Designing a nanobody against a TenpIN family toxin

The target is a bacterial toxin of the TenpIN family, from a type III toxin-antitoxin system, and the sequence used may cover just one domain. The binder is a 119-residue nanobody, numbered sequentially rather than by an antibody scheme.

Target sequence: MAKIKLHQLTQDFYDEHSHLTEIADKNSNGNLEDKGRGYGVLMIQIKGYQFAIPLRSKMKHKENFPTKVYTQHNKQYRKGLDYTKAIIITDPRFVSHRSFKIPQDEFLKIVNSENRIIQSFEKYVNRYVQAYNTGDENILRRYQFSTLQNYHTELGCVSITNYSEQQTS

Starting binder: EVQLLESGGGLVQPGGSLRLSCAASGRTSSINFMAWFRQAPGKERELVSEISVAGNTNYADSVKGRFTISRDNSKNTLYLQMNSLKPEDTAVYYCNARMFLRIGSVDYWGQGTLVTVSS

Predicted complex (target, then binder):
């Protein structure tokens, strides 16, 4: 019987990946280490890659699957699956065997939207790969805060753009 | 569906060795991770060791250097070689298999095998 579970990433994951682009941006959004909520992930498979999509709060961007929309200090925020912070997991020690719990109404939104989440996240990933392979700078700029920048080899990105621009300061 | 059957538990003296086996049957080709867990009386179930289909391994600190996990793909069998056993290793040992789906995951559990380390 297939059943969606949310997982928690282990401390070993954070200890070993704190240097990667956009993975350890916990201090700019508050102290994440002890919040617990930033460690919850949904596992999803796209063309053989095991992605962990984190649950995050206070999102203002649109590249997410929202489980709750709320207002704080007259600004609207989203809570849910943050596609921009998705990571590829290849080592079992980074995914805890403990389930990660969220409010039942938010969990049901995920459960009831499986196909929508798969399709929208796959579209998010494919758009980046296509933009990278064709050198579309306008689209690439929209991914500047995306963890997908760490995964060019895994995603099969083939640089049609020349290396020279990677060294611009 | 995956079924898991553990064997190899028993009574052993401190410093002794045991080898646990877990036979997997059913849709075993879709398993991403296999693991050994243990549960001592009055304690929560804890991870002992795990192995991915690619062969990446992980061990709890308390068993590193003493336990070795391995997998025989031709027999669909997971093993745990336990050396230098201590009384604190006494527990029911459970086999676990995890299959990642297109979205989410499924865990399968065996019924457990008792290991007692006692002088």
């Amino acid at each position: 019987m297939a059943k969606i579970k949310l997982h928690q990433l282990t401390q070993d994951f954070y200890d070993e990946h704190s240097h990667l682009t956009e993975i350890a941006d916990k201090n700019s959004n508050g102290n994440l280490e002890d919040k617990g909520r930033g460690y919850g992930v949904l596992m999803i498979q796209i063309k053989g890659y095991q992605f962990a999509i984190p649950l995050r709060s206070k999102m203002k961007h649109k590249e997410n699957f929202p489980t709750k929309v709320y207002t704080q200090h007259n600004k609207q925020y989203r809570k849910g699956l943050d596609y921009t912070k998705a990571i590829i997991i290849t080592d079992p020690r980074f995914v805890s065997h403990r389930s990660f719990k969220i409010p039942q109404d938010e969990f049901l939104k995920i459960v009831n939207s499986e196909n929508r989440i798969i399709q929208s996240f796959e579209k998010y990933v494919n758009r980046y790969v296509q933009a990278y392979n064709t050198g579309d700078e306008n689209i690439l700029r929209r991914y500047q805060f995306s963890t997908l920048q760490n995964y060019h080899t895994e995603l099969g990105c083939v640089s049609i753009t020349n290396y020279s621009e990677q060294q611009t300061s | 569906e995956v079924q898991l059957l553990e064997s190899g538990g028993g009574l052993v003296q401190p410093g002794g060795s045991l080898r646990l086996s877990c036979a997997a049957s059913g849709r075993t080709s879709s398993i991403n991770f296999m693991a050994w867990f243990r549960q001592a009386p009055g304690k929560e179930r804890e991870l002992v060791s795990e192995i991915s289909v690619a062969g990446n391994t992980n061990y709890a600190d308390s068993v590193k250097g003493r336990f070795t996990i391995s997998r025989d793909n031709s027999k669909n069998t997971l093993y745990l070689q336990m050396n230098s056993l201590k009384p604190e290793d006494t527990a029911v040992y459970y086999c676990n298999a995890r299959m990642f789906l297109r979205i989410g995951s499924v865990d399968y559990w065996g019924q457990g095998t008792l290991v007692t380390v006692s002088s």

The site takes in the target's N-terminal residues, a strand around Met43 and Gln45, a helix bearing Ile118 and Glu122, and the stretch from Pro92 to His97. At the start, the binder's CDR3 loop lies against the first three, while CDR1, CDR2 and the framework face the last. Nothing here is measured: every structure is modelled, and every effect rests on a computed rating of the interface. Each variant is compared with the parent sequence, meaning the best design so far.

If you were ordering the N56S variant, should you expect it to bind better or worse than the parent sequence? Neither; predicted binding is about the same. In CDR2, Asn56 only grazes target Thr90, Asp91 and Pro92. The shorter serine forms a hydrogen bond to Asp91, but this brings no clear gain, and the change is not kept.

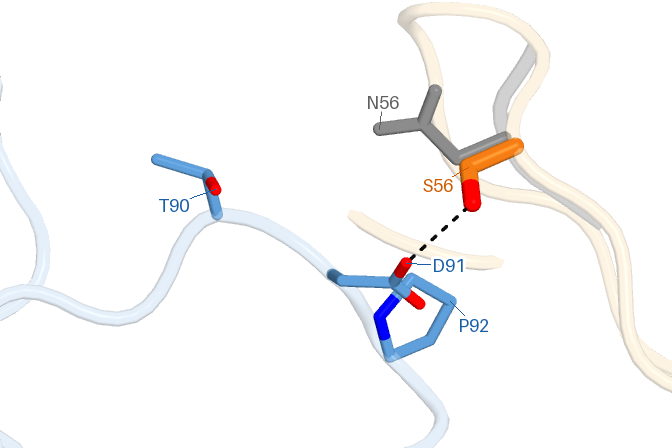
N56S beside target Thr90, Asp91 and Pro92, with the old side chain gray, the new one orange and target residues blue, as in all the close-ups. Only one of the repeated predictions is pictured each time, with dashes for its possible hydrogen bonds; the discussion ignores those that don't recur across predictions.

How would S52T+N58G+F100V+S105T change the interaction with the target? It is predicted to weaken it. In the parent, Ser52 and Asn58 rest on target Pro92 and Arg93, while in CDR3 Phe100 lies against target Met43 and Gln50, and Ser105 hydrogen-bonds to target His7. The variant has no reliable pose and is dropped. Shrinking residues 58 and 100 may remove useful packing, but the four changes cannot be separated.

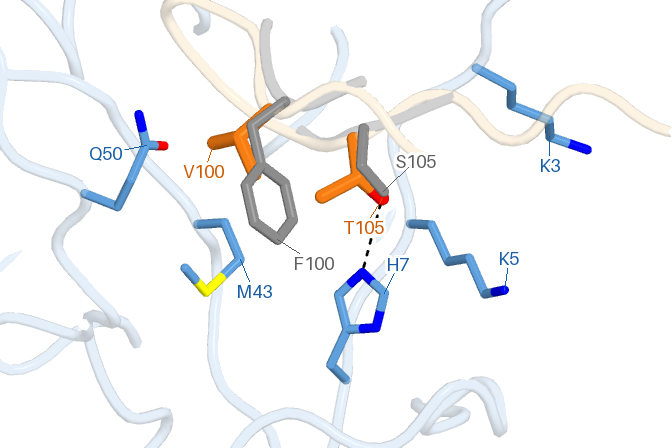
S105T and F100V with target Lys3, Lys5, His7, Met43 and Gln50.

Does F33G leave the binder's affinity intact? In fact, predicted affinity rises sharply. Phe33 in CDR1 sits against target Pro92, whereas the glycine merely brushes target His97. The surrounding contacts shift: binder Asn32 now meets Pro92, Ala35 meets His97 and Leu47 reaches target Arg98, while Ser52 and Asn58 let go of Pro92 and Arg93. The bulky ring may have been keeping this face from settling onto the target. This variant becomes the parent sequence.

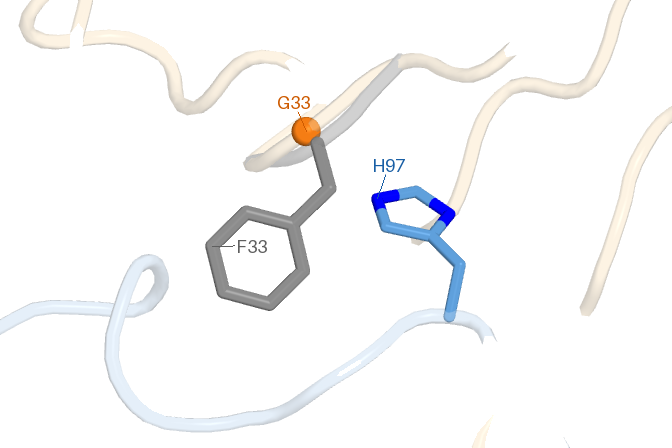
F33G near target His97, with the old binder laid onto the new pose.

Is A35V+F100D+G104D+D107G expected to increase affinity? No; a large decrease is expected, and no dependable pose emerges. The changes enlarge Ala35 against target His97, put a charge where Phe100 meets target Met43, Gln50 and Val95, and remove the salt bridge from Asp107 to target Lys5. They also add an acidic side chain at Gly104, whose backbone pairs with that of Met43. Any of these could do harm, and none is kept.

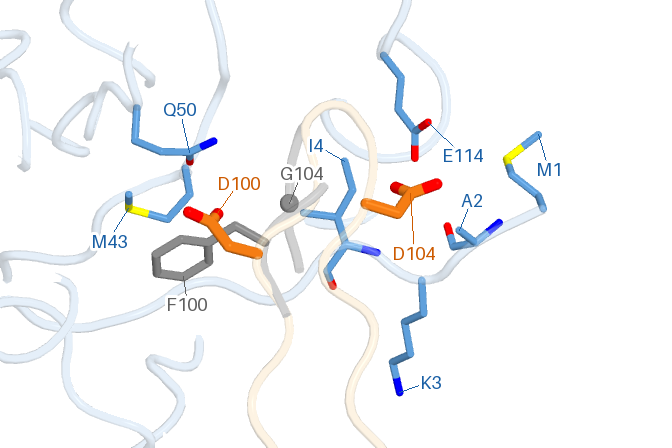
F100D and G104D, overlaid on the parent's pose, with target Met1 to Ile4, Met43, Gln50 and Glu114.

Does L101I make this a better binder? Yes, the prediction says it does. Leu101 in CDR3 has only glancing contact with target Ala2, Gln45 and Gln50. Isoleucine packs against Ala2, and the residue gains a backbone hydrogen bond to Gln45. Side chains that branch close to the backbone favor an extended shape, which may help the loop lie along the target strand. The change is carried forward.

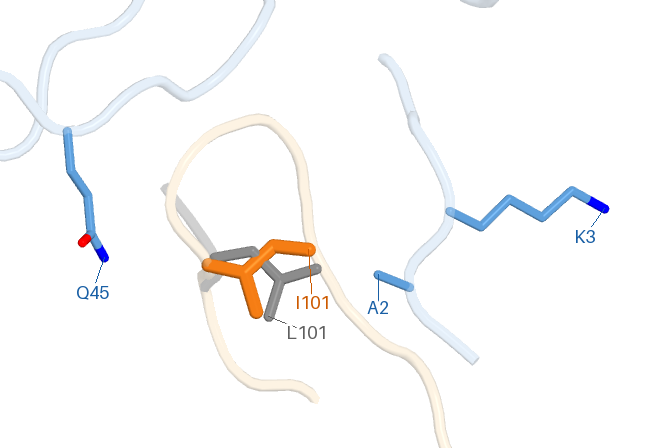
L101I with target Ala2, Lys3 and Gln45.

Would an order for N56D get you a stronger or a weaker binder? A weaker one, by prediction. Asn56 now rests against target Arg93, and aspartate keeps that contact while adding a salt bridge. The contacts do not explain the loss, though the cost of stripping water from a charged group may play a part. The parent keeps its asparagine.

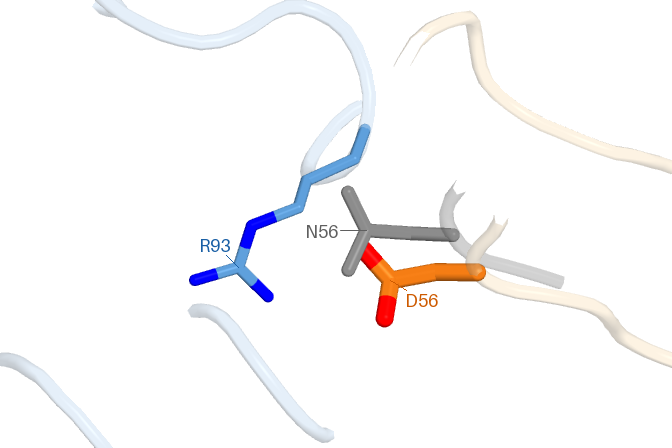
N56D next to target Arg93.

What would I51L+S52T+R98S do to the interaction? It would weaken it greatly in the prediction, leaving no trustworthy pose. Ile51 hardly reaches target His97, and Ser52 now leans on target Arg93. The binder's Arg98, in CDR3, hydrogen-bonds to the backbone of target Pro92, Val95 and Ser96 and lies against Val95 and His97. Serine is probably too short to fill that space, although it is not tested alone. The variant is discarded.

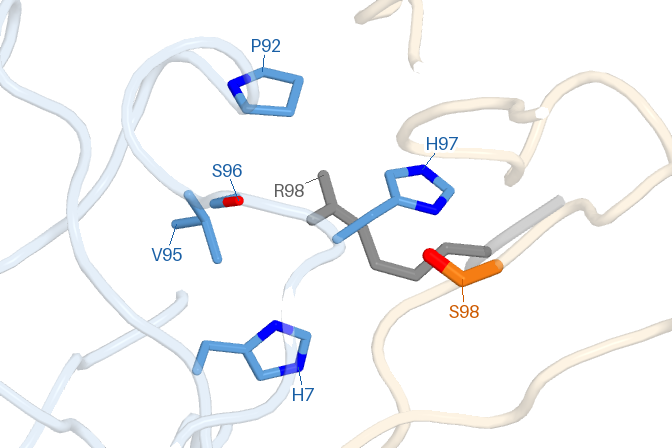
R98S with target His7, Pro92, Val95, Ser96 and His97.

Is affinity intact after S52T+R102H+S105P? No, predicted affinity drops steeply, and the binder cannot be placed with confidence. Besides altering Ser52 next to target Arg93, the variant replaces Arg102, which pairs its backbone with target Gln45, lies on Ile118 and forms a salt bridge with Glu122. Histidine is shorter and mostly uncharged. Proline at 105 cannot make serine's hydrogen bond to target His7 and may kink the loop. The parent sequence stands.

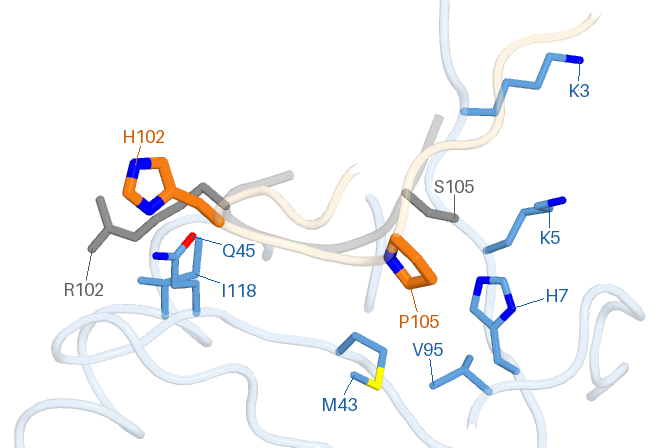
R102H and S105P with target Lys3, Lys5, His7, Met43, Gln45, Val95 and Ile118.

Should we expect higher affinity from M34R+R98N+R102F? No; much lower affinity is expected, with no settled pose. Met34, which makes a backbone hydrogen bond to target His97, becomes charged, and the binder's Arg98 is shortened beside that same histidine. Phenylalanine at 102 might cover target Ile118 but cannot form a salt bridge with Glu122. The blame cannot be divided, and all three changes are dropped.

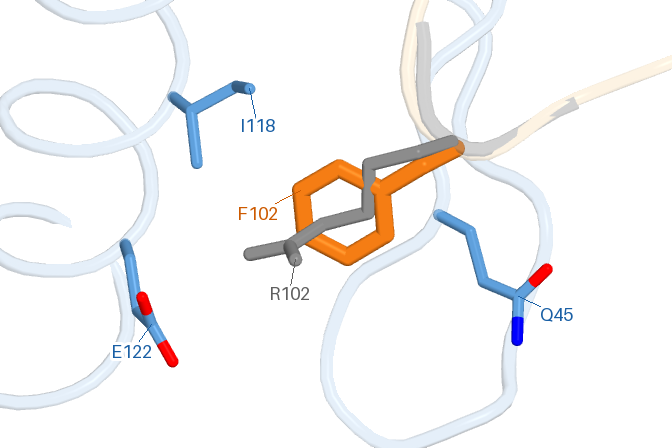
R102F with target Gln45, Ile118 and Glu122.

Is the binder any better with I51V+S52Y+I103F+D107P? No, it is predicted to be much worse, and its pose is uncertain. In the parent, Ile103 nestles in a largely hydrophobic pocket of target Ile4, Leu42, Ile44, Glu114, Ile117 and Ile118, where a rigid ring may not fit. The variant also gives up the salt bridge from Asp107 to target Lys5, trims Ile51 and puts a bulky tyrosine beside target Arg93. None of it is kept.

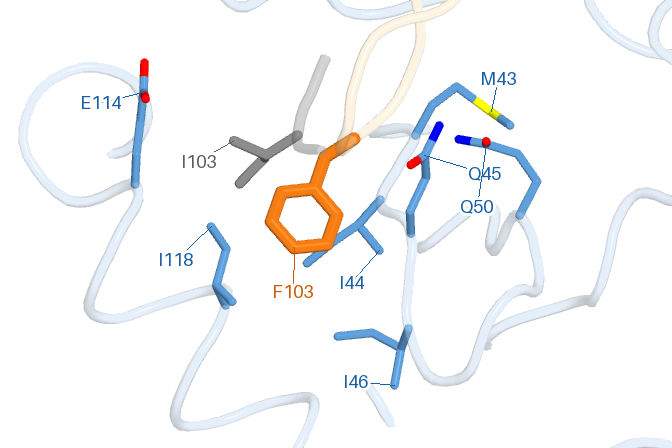
I103F, overlaid on the parent's pose, with target Met43 to Ile46, Gln50, Glu114 and Ile118.

Before ordering S29F+N56S+R98M, would you expect it to bind better or worse than the parent sequence? Better; predicted binding improves. Binder residue 29 has no lasting target contact in either form, and Ser56 rests on target Arg93 as asparagine did. At binder position 98, methionine gives up arginine's hydrogen bonds and packs against target His7 and His97. A long, uncharged chain may suit the space between these rings, but the gain belongs to the three changes together, and all are carried forward.

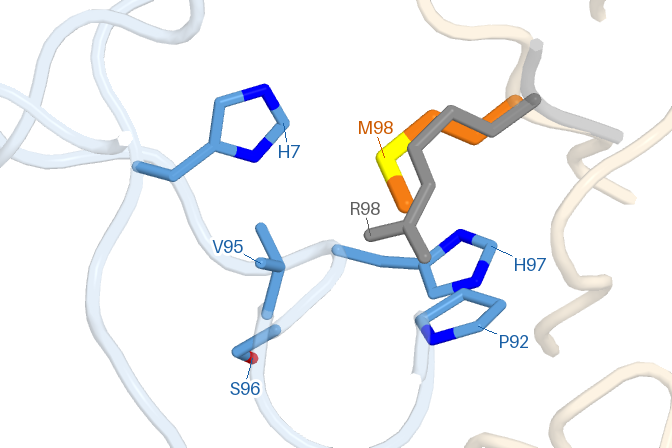
R98M with target His7, Pro92, Val95, Ser96 and His97.

How would M98L+G104A+S105T affect the interaction? It is predicted to weaken it greatly. Leu98 still touches both target histidines, but Ala104 loses glycine's backbone pairing with target Met43 and meets Ala2 and Lys3 instead. Thr105 trades the hydrogen bond to target His7 for backbone pairing with Lys3 and packing on Lys5. Binder Phe100 shifts from target Gln50 to His7, and Asn32 and Met34 lose their contacts with Pro92 and His97. The added methyl at 104 may push the loop off the strand, though it is not tested alone. The variant is set aside.

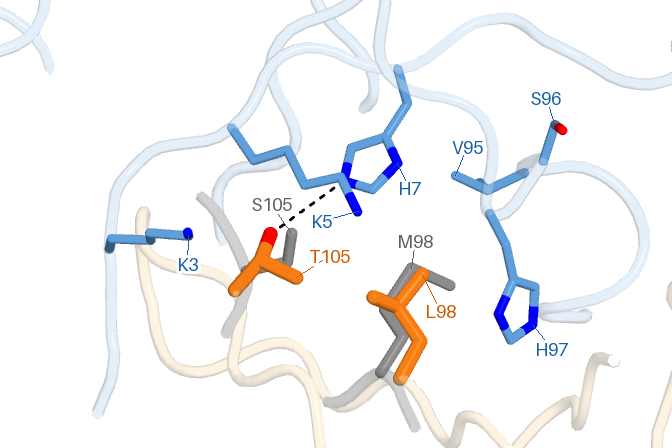
S105T and M98L with target Lys3, Lys5, His7, Val95, Ser96 and His97.

Does affinity survive D107F? No, predicted affinity drops. Phenylalanine touches target Lys5, His7 and His97, but it cannot keep aspartate's salt bridge to Lys5, and binder Asn32 and Met34 again lose their contacts. Near the target's lysines, a negative charge seems to be worth more than extra packing, so Asp107 stays.

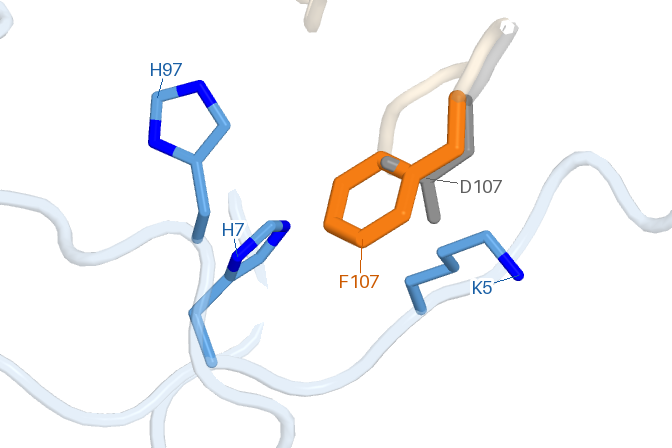
D107F with target Lys5, His7 and His97.

Is E50S expected to raise affinity? No; a large fall is expected. Glu50 in CDR2 hydrogen-bonds to target Ser96 and the backbone of His97, and packs against both. Serine keeps only a contact with His97. Binder Met34 also loses its hydrogen bond, and Leu47 parts from target Arg98. Glutamate's reach and its carboxylate appear to anchor this side of the interface, and it is retained.

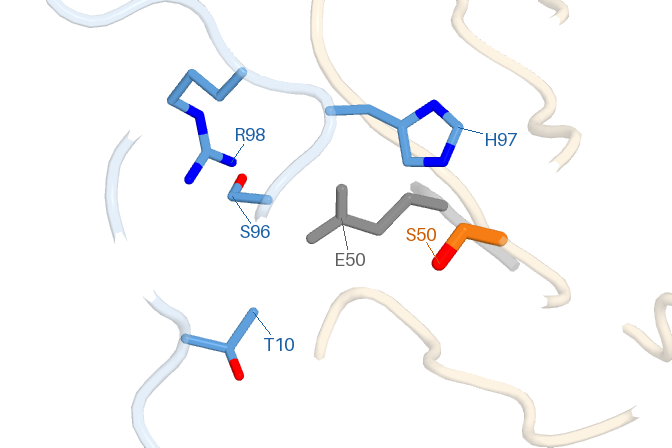
E50S with target Thr10, Ser96, His97 and Arg98.

Does S56R make for a better binder? No, a much worse one by prediction. The arginine still touches target Arg93, but brings one positive charge close to another, so repulsion is a likely contributor. Since aspartate also lost ground here, the position seems to prefer a small, neutral residue. Ser56 stays.

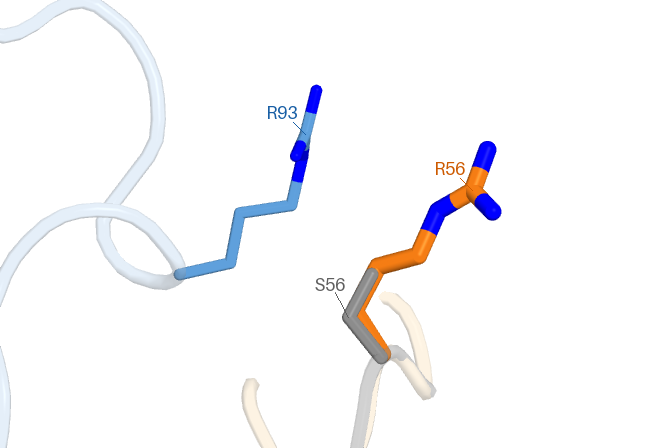
S56R next to target Arg93.

If N32Y+S52T+R102K+S105V were up for ordering, should you expect stronger or weaker binding? Stronger; predicted binding improves. Tyr32 gives up asparagine's contact with target Pro92, while Thr52 now touches both Pro92 and Arg93. Lys102 keeps arginine's contacts, including the salt bridge to target Glu122. Val105 exchanges the hydrogen bond to target His7 for backbone pairing with Lys3 and packing on Lys3 and Lys5.

Nearby, binder Val106 gains a contact with target Met1, Ile101 packs on Ala2 and Asp107 forms a salt bridge with Lys3. Binder Met34 loses its hydrogen bond, and Phe100 leaves target Gln50 and Pro92. CDR3 may benefit from pairing with the target's N-terminus while Gly104 still holds Met43, which the earlier variant with Ala104 and Thr105 did not manage. No single change can be credited, and all four enter the parent sequence.

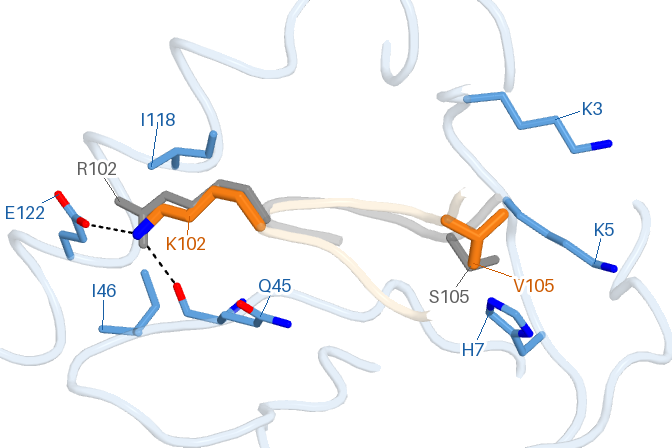
R102K and S105V with target Lys3, Lys5, His7, Gln45, Ile46, Ile118 and Glu122.

How would K102R alter the interaction? It likely wouldn't, as predicted binding is about the same. Arginine makes the same hydrogen bonds to target Gln45, contact with Ile118 and salt bridge to Glu122. Either long, positive side chain seems to serve, which suggests that the previous gain came from the other changes. Lys102 stays.

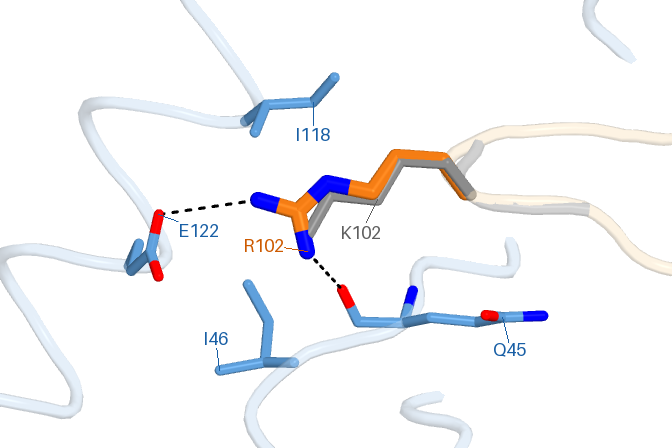
K102R with target Gln45, Ile46, Ile118 and Glu122.

The best design overall is therefore S29F+N32Y+F33G+S52T+N56S+R98M+L101I+R102K+S105V. It is predicted to bind far better than the starting binder, and its interface is modelled with confidence.

Final binder: EVQLLESGGGLVQPGGSLRLSCAASGRTFSIYGMAWFRQAPGKERELVSEITVAGSTNYADSVKGRFTISRDNSKNTLYLQMNSLKPEDTAVYYCNAMMFIKIGVVDYWGQGTLVTVSS

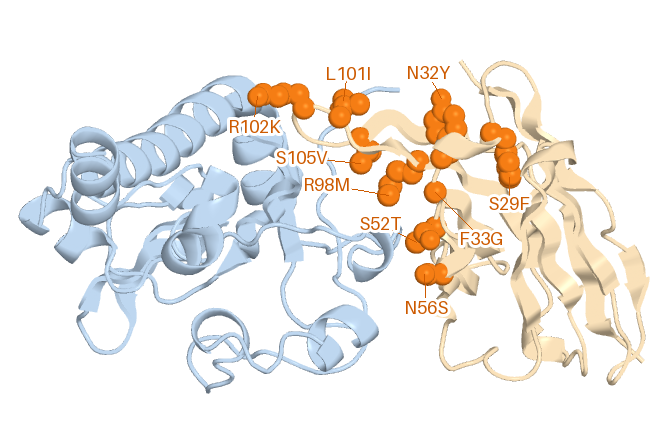
The whole final complex, with the target pale blue, the binder pale orange and side chains that differ from the start as orange spheres.

Against this target, the predictions favor an extended CDR3 whose backbone pairs with target Gln45, Met43 and Lys3. Along that loop they favor isoleucine at binder position 101, lysine or arginine at 102 for target Glu122, and aspartate at 107 for the target's N-terminal lysines. The best design also has Met98 against target His7 and His97, Phe100 against Met43 and Val95, Ile103 in the hydrophobic pocket, Gly104 along the strand and Val105 against Lys3 and Lys5. The evidence for these five is less direct, because they were only changed in combinations.

On the other side of the interface, the predictions favor glycine over phenylalanine at binder position 33, glutamate at 50 to hold target Ser96 and His97, and a small, neutral residue at 56 beside target Arg93. They disfavor either charge at 56, a short serine at 50 and an aromatic ring in place of Asp107. More tentatively, they argue against short polar residues at 98, loss of the positive charge at 102, added bulk at 103 or 104, and proline at 105 or 107.